Learning from mutations in a minibinder against a Deinococcus sigma-70 region 2 protein

The target is an RNA polymerase sigma-70 region 2 domain-containing protein from Deinococcus, and the binder is a minibinder of 80 residues.

Target sequence: MTQRVDARTDEGLLQGMAQQDAAALMELYRRYGGQSLALARQYGFPEPEQVVEDGFLLLFRSVEGFSRCSLPAAVWIVGMLHRHCYTWSPLRTRPRQSALFLNRFDKSGSDPE
Starting binder sequence: MENVKELKKDFKKIAKEIKKKNPEFAKELDKYEKTLKKYYKKFLKVKKESKSKKEVKREWNILKIFIYFLELRYLRFIAQ

The structures here are modelled, and every verdict on binding rests on a computed score of the modelled interface, not on a measurement.

The first round mutates R73, near the end of the binder's third and last helix. This arginine packs against the target's E49 and forms a salt bridge with the target's E53. What happens with R73D, which puts a negative charge there instead?

Prediction: R73D is strongly deleterious, so the starting design remains the best design so far. The model finds no reliable placement for D73. The likely reason is charge: an aspartate would face two target glutamates and be repelled where arginine was attracted.

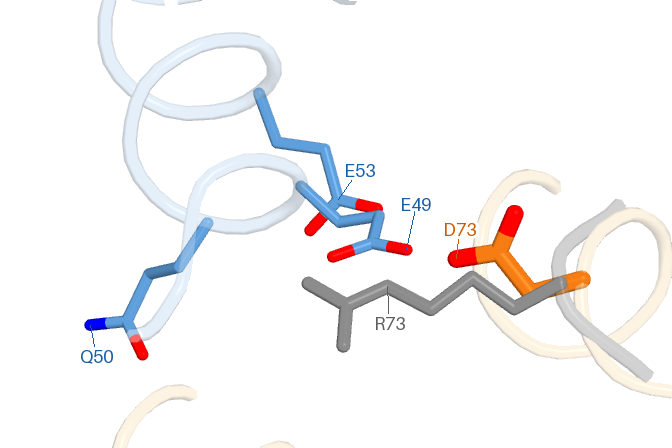
The binder's R73 (gray) and its replacement D73 (orange), laid onto the earlier design's pose, near the target's E49, Q50 and E53 (blue). Throughout, dashed lines are the polar contacts of just the one model drawn; the description keeps to bonds found in a majority of the models.

The same position can be asked a gentler question. R73K keeps the positive charge but changes the group that carries it. Is charge alone enough beside the target's E49 and E53?

Prediction: the mutation impairs binding, though less severely than aspartate did, and it is not kept. K73 has no dependable modelled position either. Perhaps arginine's broader, flatter charged group suits this spot better than lysine's single amine.

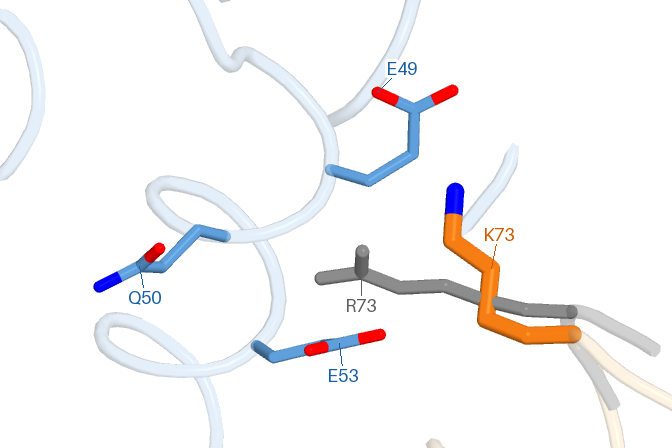
R73K laid onto the earlier design's pose, with the target's E49, Q50 and E53.

Now take the charge away altogether. R73I puts a greasy, branched side chain where arginine packed on the target's E49 and paired with its E53. Can packing make up for the lost salt bridge?

Prediction: the modelled interaction gets much weaker, and R73 stays. I73 cannot be placed with confidence. Isoleucine has no charge or polar group to offer the target's glutamates, which probably accounts for the loss.

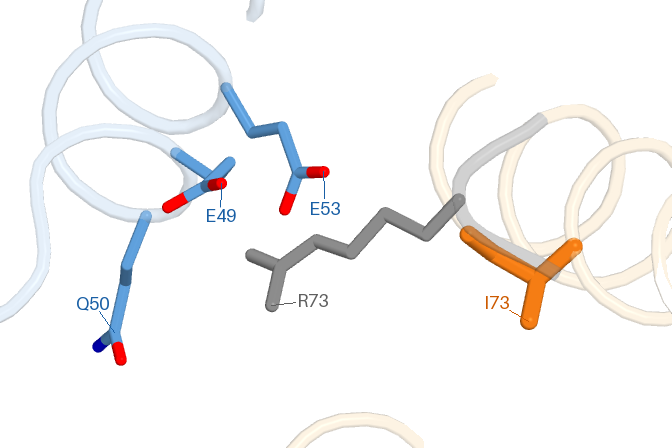
R73I laid onto the earlier design's pose, with the target's E49, Q50 and E53.

The next round moves to N61, earlier on the third helix. Its side chain hydrogen-bonds to the backbone of the target's Q20, and it also packs against the target's A22 and F60. What does N61H do, with a larger side chain that is still polar?

Prediction: N61H is deleterious, and the best design so far keeps its asparagine. The model gives no trustworthy placement for H61, so the fate of the old contacts is unclear. One plausible reason is size, since the histidine ring needs more room beside A22 and F60.

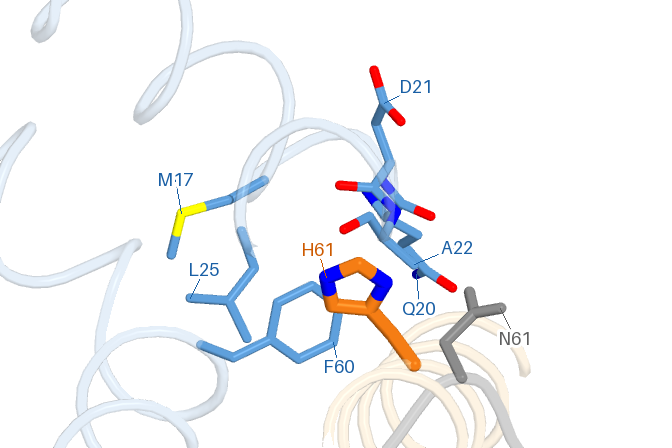
N61H laid onto the earlier design's pose, with the target's M17, Q20, D21, A22, L25 and F60.

R58 also sits on the third helix, where it packs on the target's Q20 and F60. R58Y trades a long, flexible, charged side chain for an aromatic ring. Would a ring be welcome next to F60?

Prediction: it is expected to impair binding severely, and R58 is retained. Y58 has no settled position in the model. The change removes a positive charge and brings in a stiffer side chain, and either could be to blame.

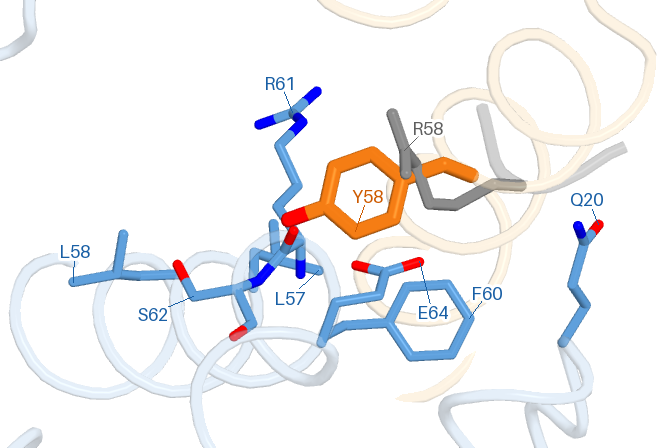
R58Y laid onto the earlier design's pose, with the target's Q20, L57, L58, F60, R61, S62 and E64.

F69 lies further along the same helix and packs on the target's Y29, E53 and L57. In F69R, an arginine takes its place. The target's E53 might attract it, but what about Y29 and L57?

Prediction: the modelled interaction becomes far weaker, so F69 stays. R69 is not confidently placed. Burying a charge among largely nonpolar neighbours is costly, and E53 apparently does not repay that cost.

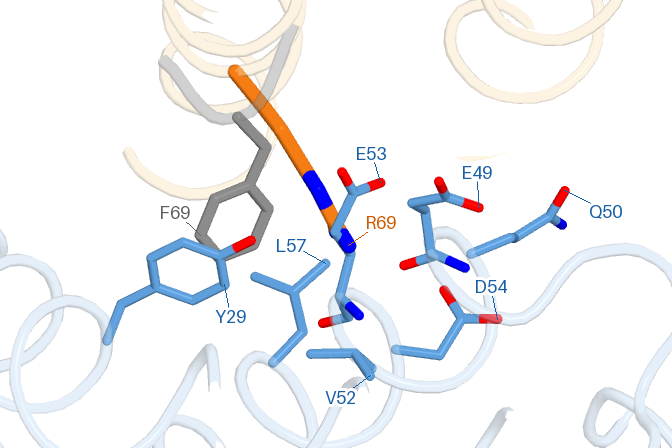
F69R laid onto the earlier design's pose, with the target's Y29, E49, Q50, V52, E53, D54 and L57.

I65, one helical turn before F69, touches a greasy patch of the target made of A22, L25, L57 and F60. The mutation I65W keeps the side chain nonpolar but makes it much larger. Does more surface mean more contact?

Prediction: I65W is highly deleterious, and isoleucine is kept. The model does not settle on a position for W65. Tryptophan's chemistry is compatible with such a patch, so its bulk is the likelier problem.

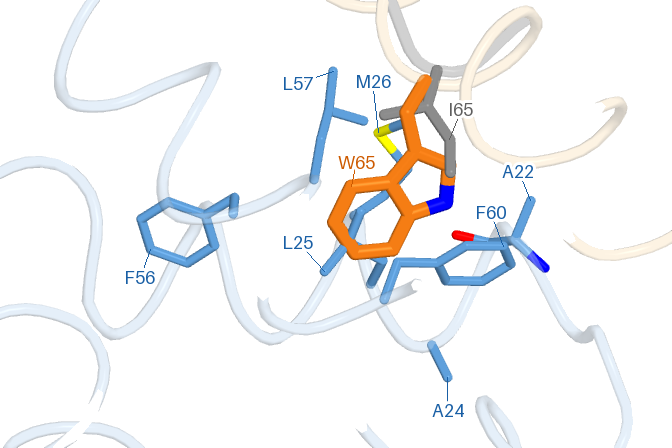
I65W laid onto the earlier design's pose, with the target's A22, A24, L25, M26, F56, L57 and F60.

E59, on the third helix, forms a salt bridge with the target's R61. E59D preserves the negative charge on a side chain one carbon shorter. Is the shorter acid a fair substitute?

Prediction: no, the mutation is predicted to impair binding, and E59 remains. D59 has no reliable modelled contacts. The shorter reach towards R61 may be what costs the design.

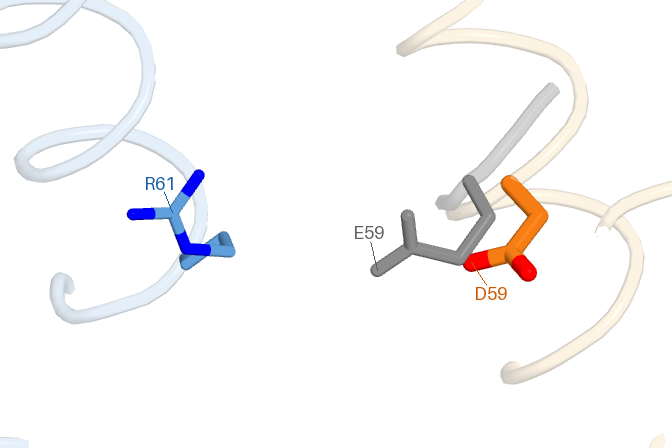
E59D, with the target's R61.

Y68, next to F69, packs on the target's M26. Y68L removes both the ring and its hydroxyl while leaving a nonpolar side chain of fair size. Will a leucine serve as well against a methionine?

Prediction: binding is expected to be weaker, and tyrosine is kept. L68 is not placed with any certainty. The loss of tyrosine's larger aromatic surface is a reasonable suspect.

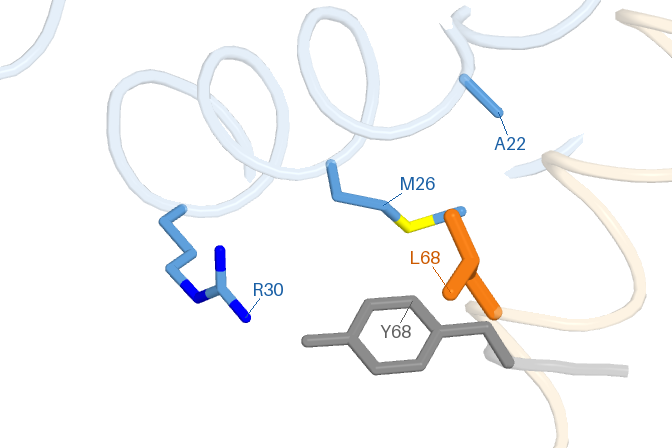
Y68L laid onto the earlier design's pose, with the target's A22, M26 and R30.

Y68V goes a step smaller at the same position, again replacing the tyrosine that packs on the target's M26. Does a compact, branched side chain fare any differently from leucine?

Prediction: it does not escape the penalty; Y68V is also deleterious, and the best design so far is unchanged. V68 lacks a confident position too. As with leucine, the missing aromatic ring probably matters.

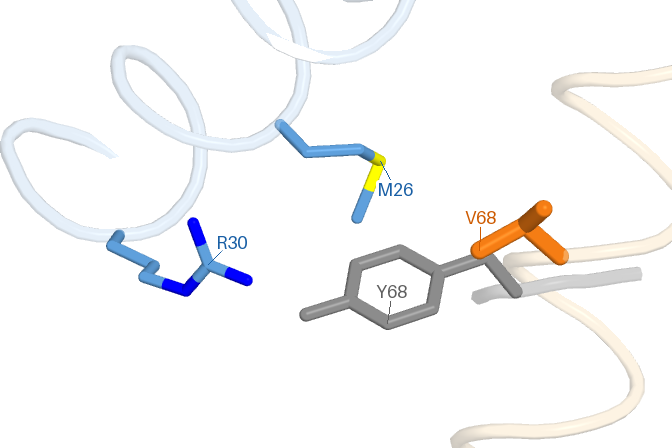
Y68V, with the target's M26 and R30.

Not every position on the third helix touches the target. E71 makes no lasting contact with it. E71K reverses the charge at this site from negative to positive. Can a residue without a partner matter?

Prediction: E71K improves binding by a large margin. It is carried forward, and the design with K71 becomes the best design so far. K71 itself still has no steady contact with the target, while the side chain of the binder's K54 gains a hydrogen bond to the backbone of the target's A18. The contacts do not really explain so large a gain; a longer-range attraction to the target's acidic residues is possible.

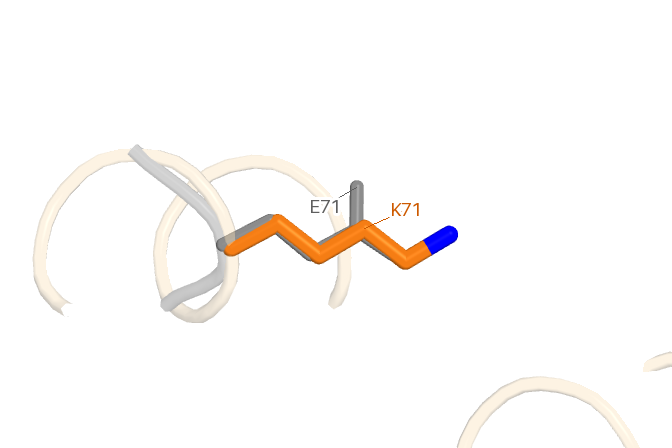
E71K, where no target residue is close enough to be drawn.

That K54, near the start of the third helix, now bonds to the backbone of the target's A18 and forms a salt bridge with the target's E64. K54R keeps the charge and enlarges the group bearing it. Is arginine an upgrade here?

Prediction: K54R is deleterious, so lysine stays. Yet R54 keeps both contacts, and the binder's R73 even gains a hydrogen bond to the target's Q50. Against that, the backbone of the binder's R58 loses its hydrogen bond to the target's Q20. This loss may contribute, but the contacts do not settle the matter.

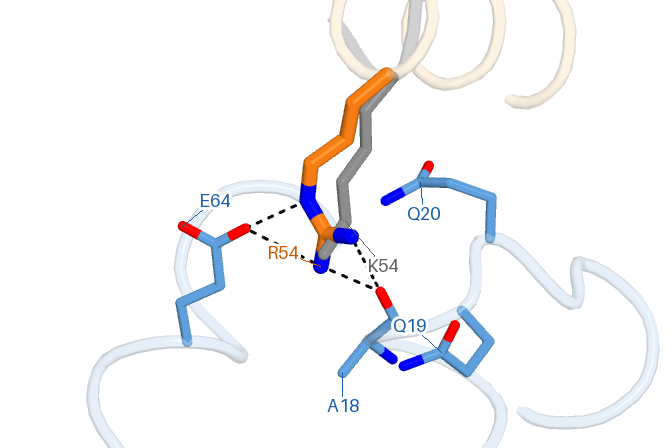
K54R, with the target's A18, Q19, Q20 and E64.

K64, midway along the third helix, makes only marginal contact with the target's M26. K64Q keeps a polar side chain of similar shape but drops the positive charge. How much can so peripheral a residue matter?

Prediction: the modelled interaction gets much weaker, and K64 is kept. Q64 has the same marginal contact with M26, while the R58 backbone again loses its hydrogen bond to Q20. The listed contacts seem too small a change for the size of the drop; the lost charge may play a part.

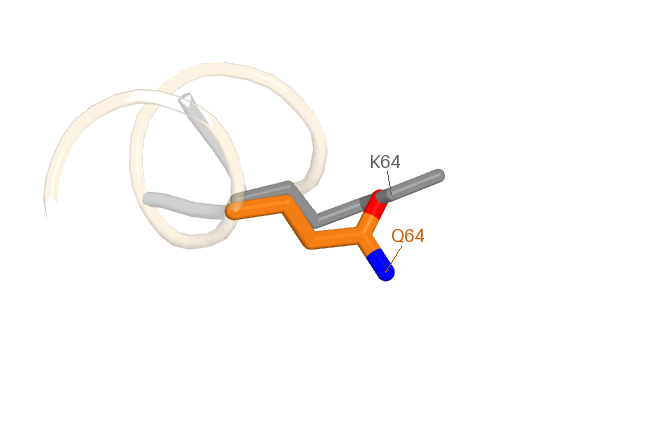
K64Q, where no target residue is close enough to be drawn.

Back at I65, still packed against the target's A22, L25, L57 and F60, the next mutation is I65E. Tryptophan tested size at this position; glutamate tests polarity. Will the patch accept a charge?

Prediction: I65E is predicted to impair binding severely, and isoleucine stays again. E65 finds no dependable position. A negative charge is a poor match for nonpolar neighbours, which likely explains the result.

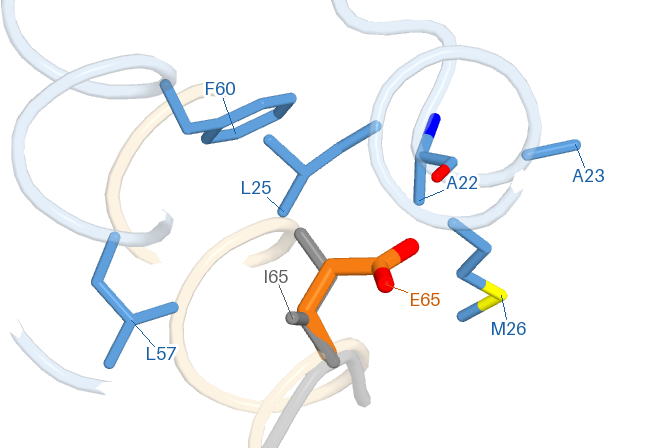
I65E laid onto the earlier design's pose, with the target's A22, A23, L25, M26, L57 and F60.

R73 also returns, still packing on the target's E49 and paired with its E53. R73N offers a shorter side chain that is polar but uncharged. Could hydrogen bonding stand in for a salt bridge?

Prediction: this mutation is strongly deleterious, and arginine holds its place. N73 is not placed reliably. Asparagine has neither the positive charge nor the length of arginine, a likely handicap beside two glutamates.

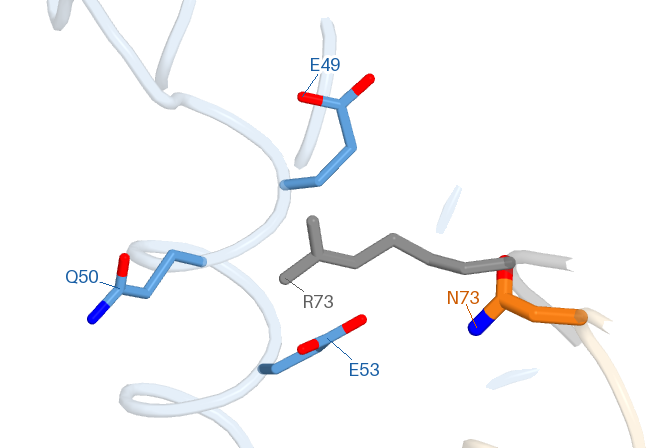
R73N laid onto the earlier design's pose, with the target's E49, Q50 and E53.

F69, in contact with the target's Y29, E53 and L57, is next cut down to a methyl group by F69A. Unlike arginine, alanine brings no charge. Is being nonpolar sufficient?

Prediction: binding is expected to suffer badly, and F69 is retained. A69 has no confident modelled contacts. Alanine is probably too small to fill the space the phenylalanine ring occupied.

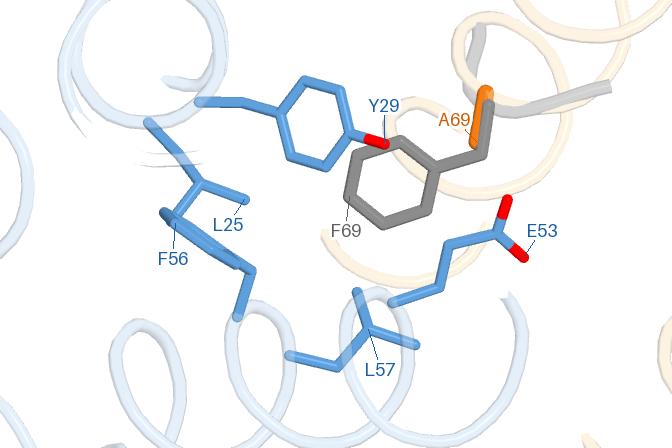
F69A laid onto the earlier design's pose, with the target's L25, Y29, E53, F56 and L57.

K57, near the start of the third helix, packs on the target's Q20. K57Y swaps its flexible, charged chain for an aromatic ring. Does tyrosine make better use of Q20?

Prediction: K57Y is deleterious, so the lysine remains. Y57 still packs on Q20, so that contact cannot explain the decline. Loss of the positive charge is one possible cause, though the model does not show it directly.

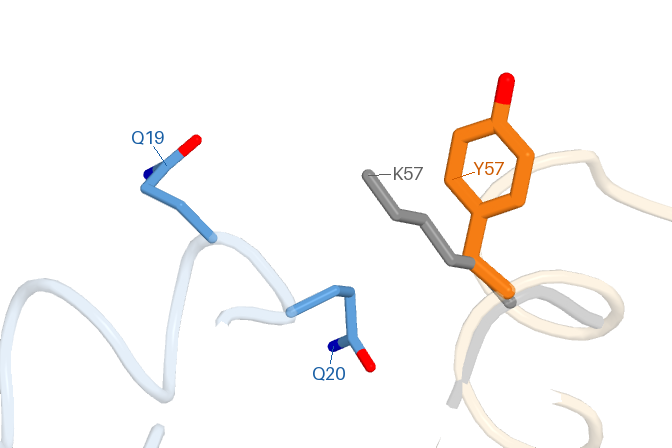
K57Y, with the target's Q19 and Q20.

E59, the salt-bridge partner of the target's R61, is tested once more. E59T replaces the acid with a small, neutral, polar side chain. How much rests on the charge?

Prediction: the modelled interaction gets far weaker, and E59 stays. T59 makes no steady contact with the target. Elsewhere, the binder's Y39 no longer packs on L57, K42 is no longer close to the like-charged R61, and the R58 backbone loses its bond to Q20, although R73 gains a hydrogen bond to Q50. Losing the charge that pairs with R61 is the simplest explanation.

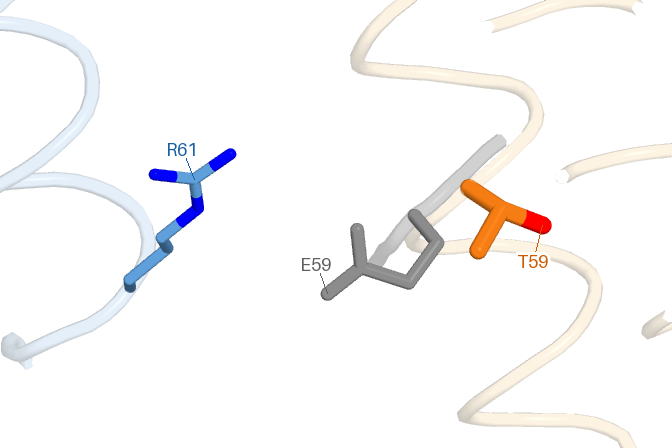
E59T, with the target's R61.

The next round revisits N61, whose side chain bonds to the backbone of the target's Q20 and packs on A22 and F60. N61A gives up the hydrogen bond for a small, nonpolar methyl group. Is that a fair exchange?

Prediction: N61A is beneficial. It is carried forward alongside E71K, giving a new best design. A61 still packs on A22 and F60. The binder's K57 gains a hydrogen bond to the backbone of the target's Q19, and Y68 now packs on Y29 as well. There are costs: Y39 loses L57, K54 loses its bond to the A18 backbone, the R58 backbone loses Q20, and E28 comes near the like-charged E49. A small, nonpolar side chain probably suits the space beside A22 and F60, where the larger histidine did not help.

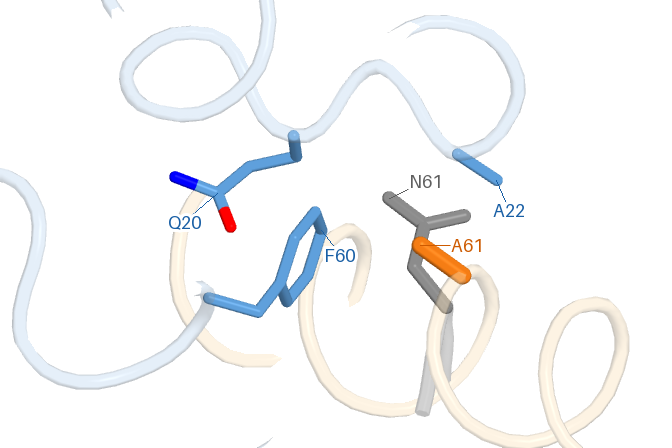
N61A, with the target's Q20, A22 and F60.

That was the last round, and the overall best is the starting design with E71K + N61A, predicted to bind far better than the start.

Final binder sequence: MENVKELKKDFKKIAKEIKKKNPEFAKELDKYEKTLKKYYKKFLKVKKESKSKKEVKREWAILKIFIYFLKLRYLRFIAQ

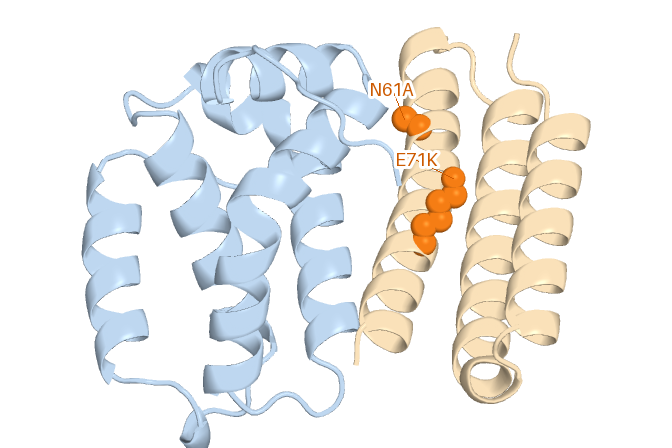
The whole final complex, with the target in pale blue, the binder in pale orange, and the side chains that differ from the start as orange spheres.

What does this target want from a binder? The predictions favor a third helix with a nonpolar centre and well-chosen charges around it. Facing A22, L25, L57, F60 and Y29 on the target, position 65 favors a medium-sized nonpolar side chain, since both a bulky ring and a charge scored poorly. Position 69 favors a phenylalanine over a tiny or charged residue, and position 68 favors tyrosine over smaller aliphatic ones. Position 61 favors a small nonpolar residue, even at the cost of a hydrogen bond.

Around that centre, charges should match their partners. Position 73 favors arginine beside E49 and E53; lysine, acidic, neutral polar and greasy replacements all fell short. Position 59 favors glutamate opposite R61, where both a shorter acid and a neutral residue did worse. Positions 54, 57, 58 and 64 favor the original lysines and arginine, although the contacts only partly show why. A positive charge at position 71 is also favored, without a clear contact to account for it.

The things to avoid, then, are charge in the nonpolar centre, oversized side chains at positions 61 and 65, and the loss of the charges that face the target's E49, E53 and R61. Other residues in the final model, such as K31 and Y32 on the second helix and R76 on the third, also touch the target, but they were never varied, so their importance remains open.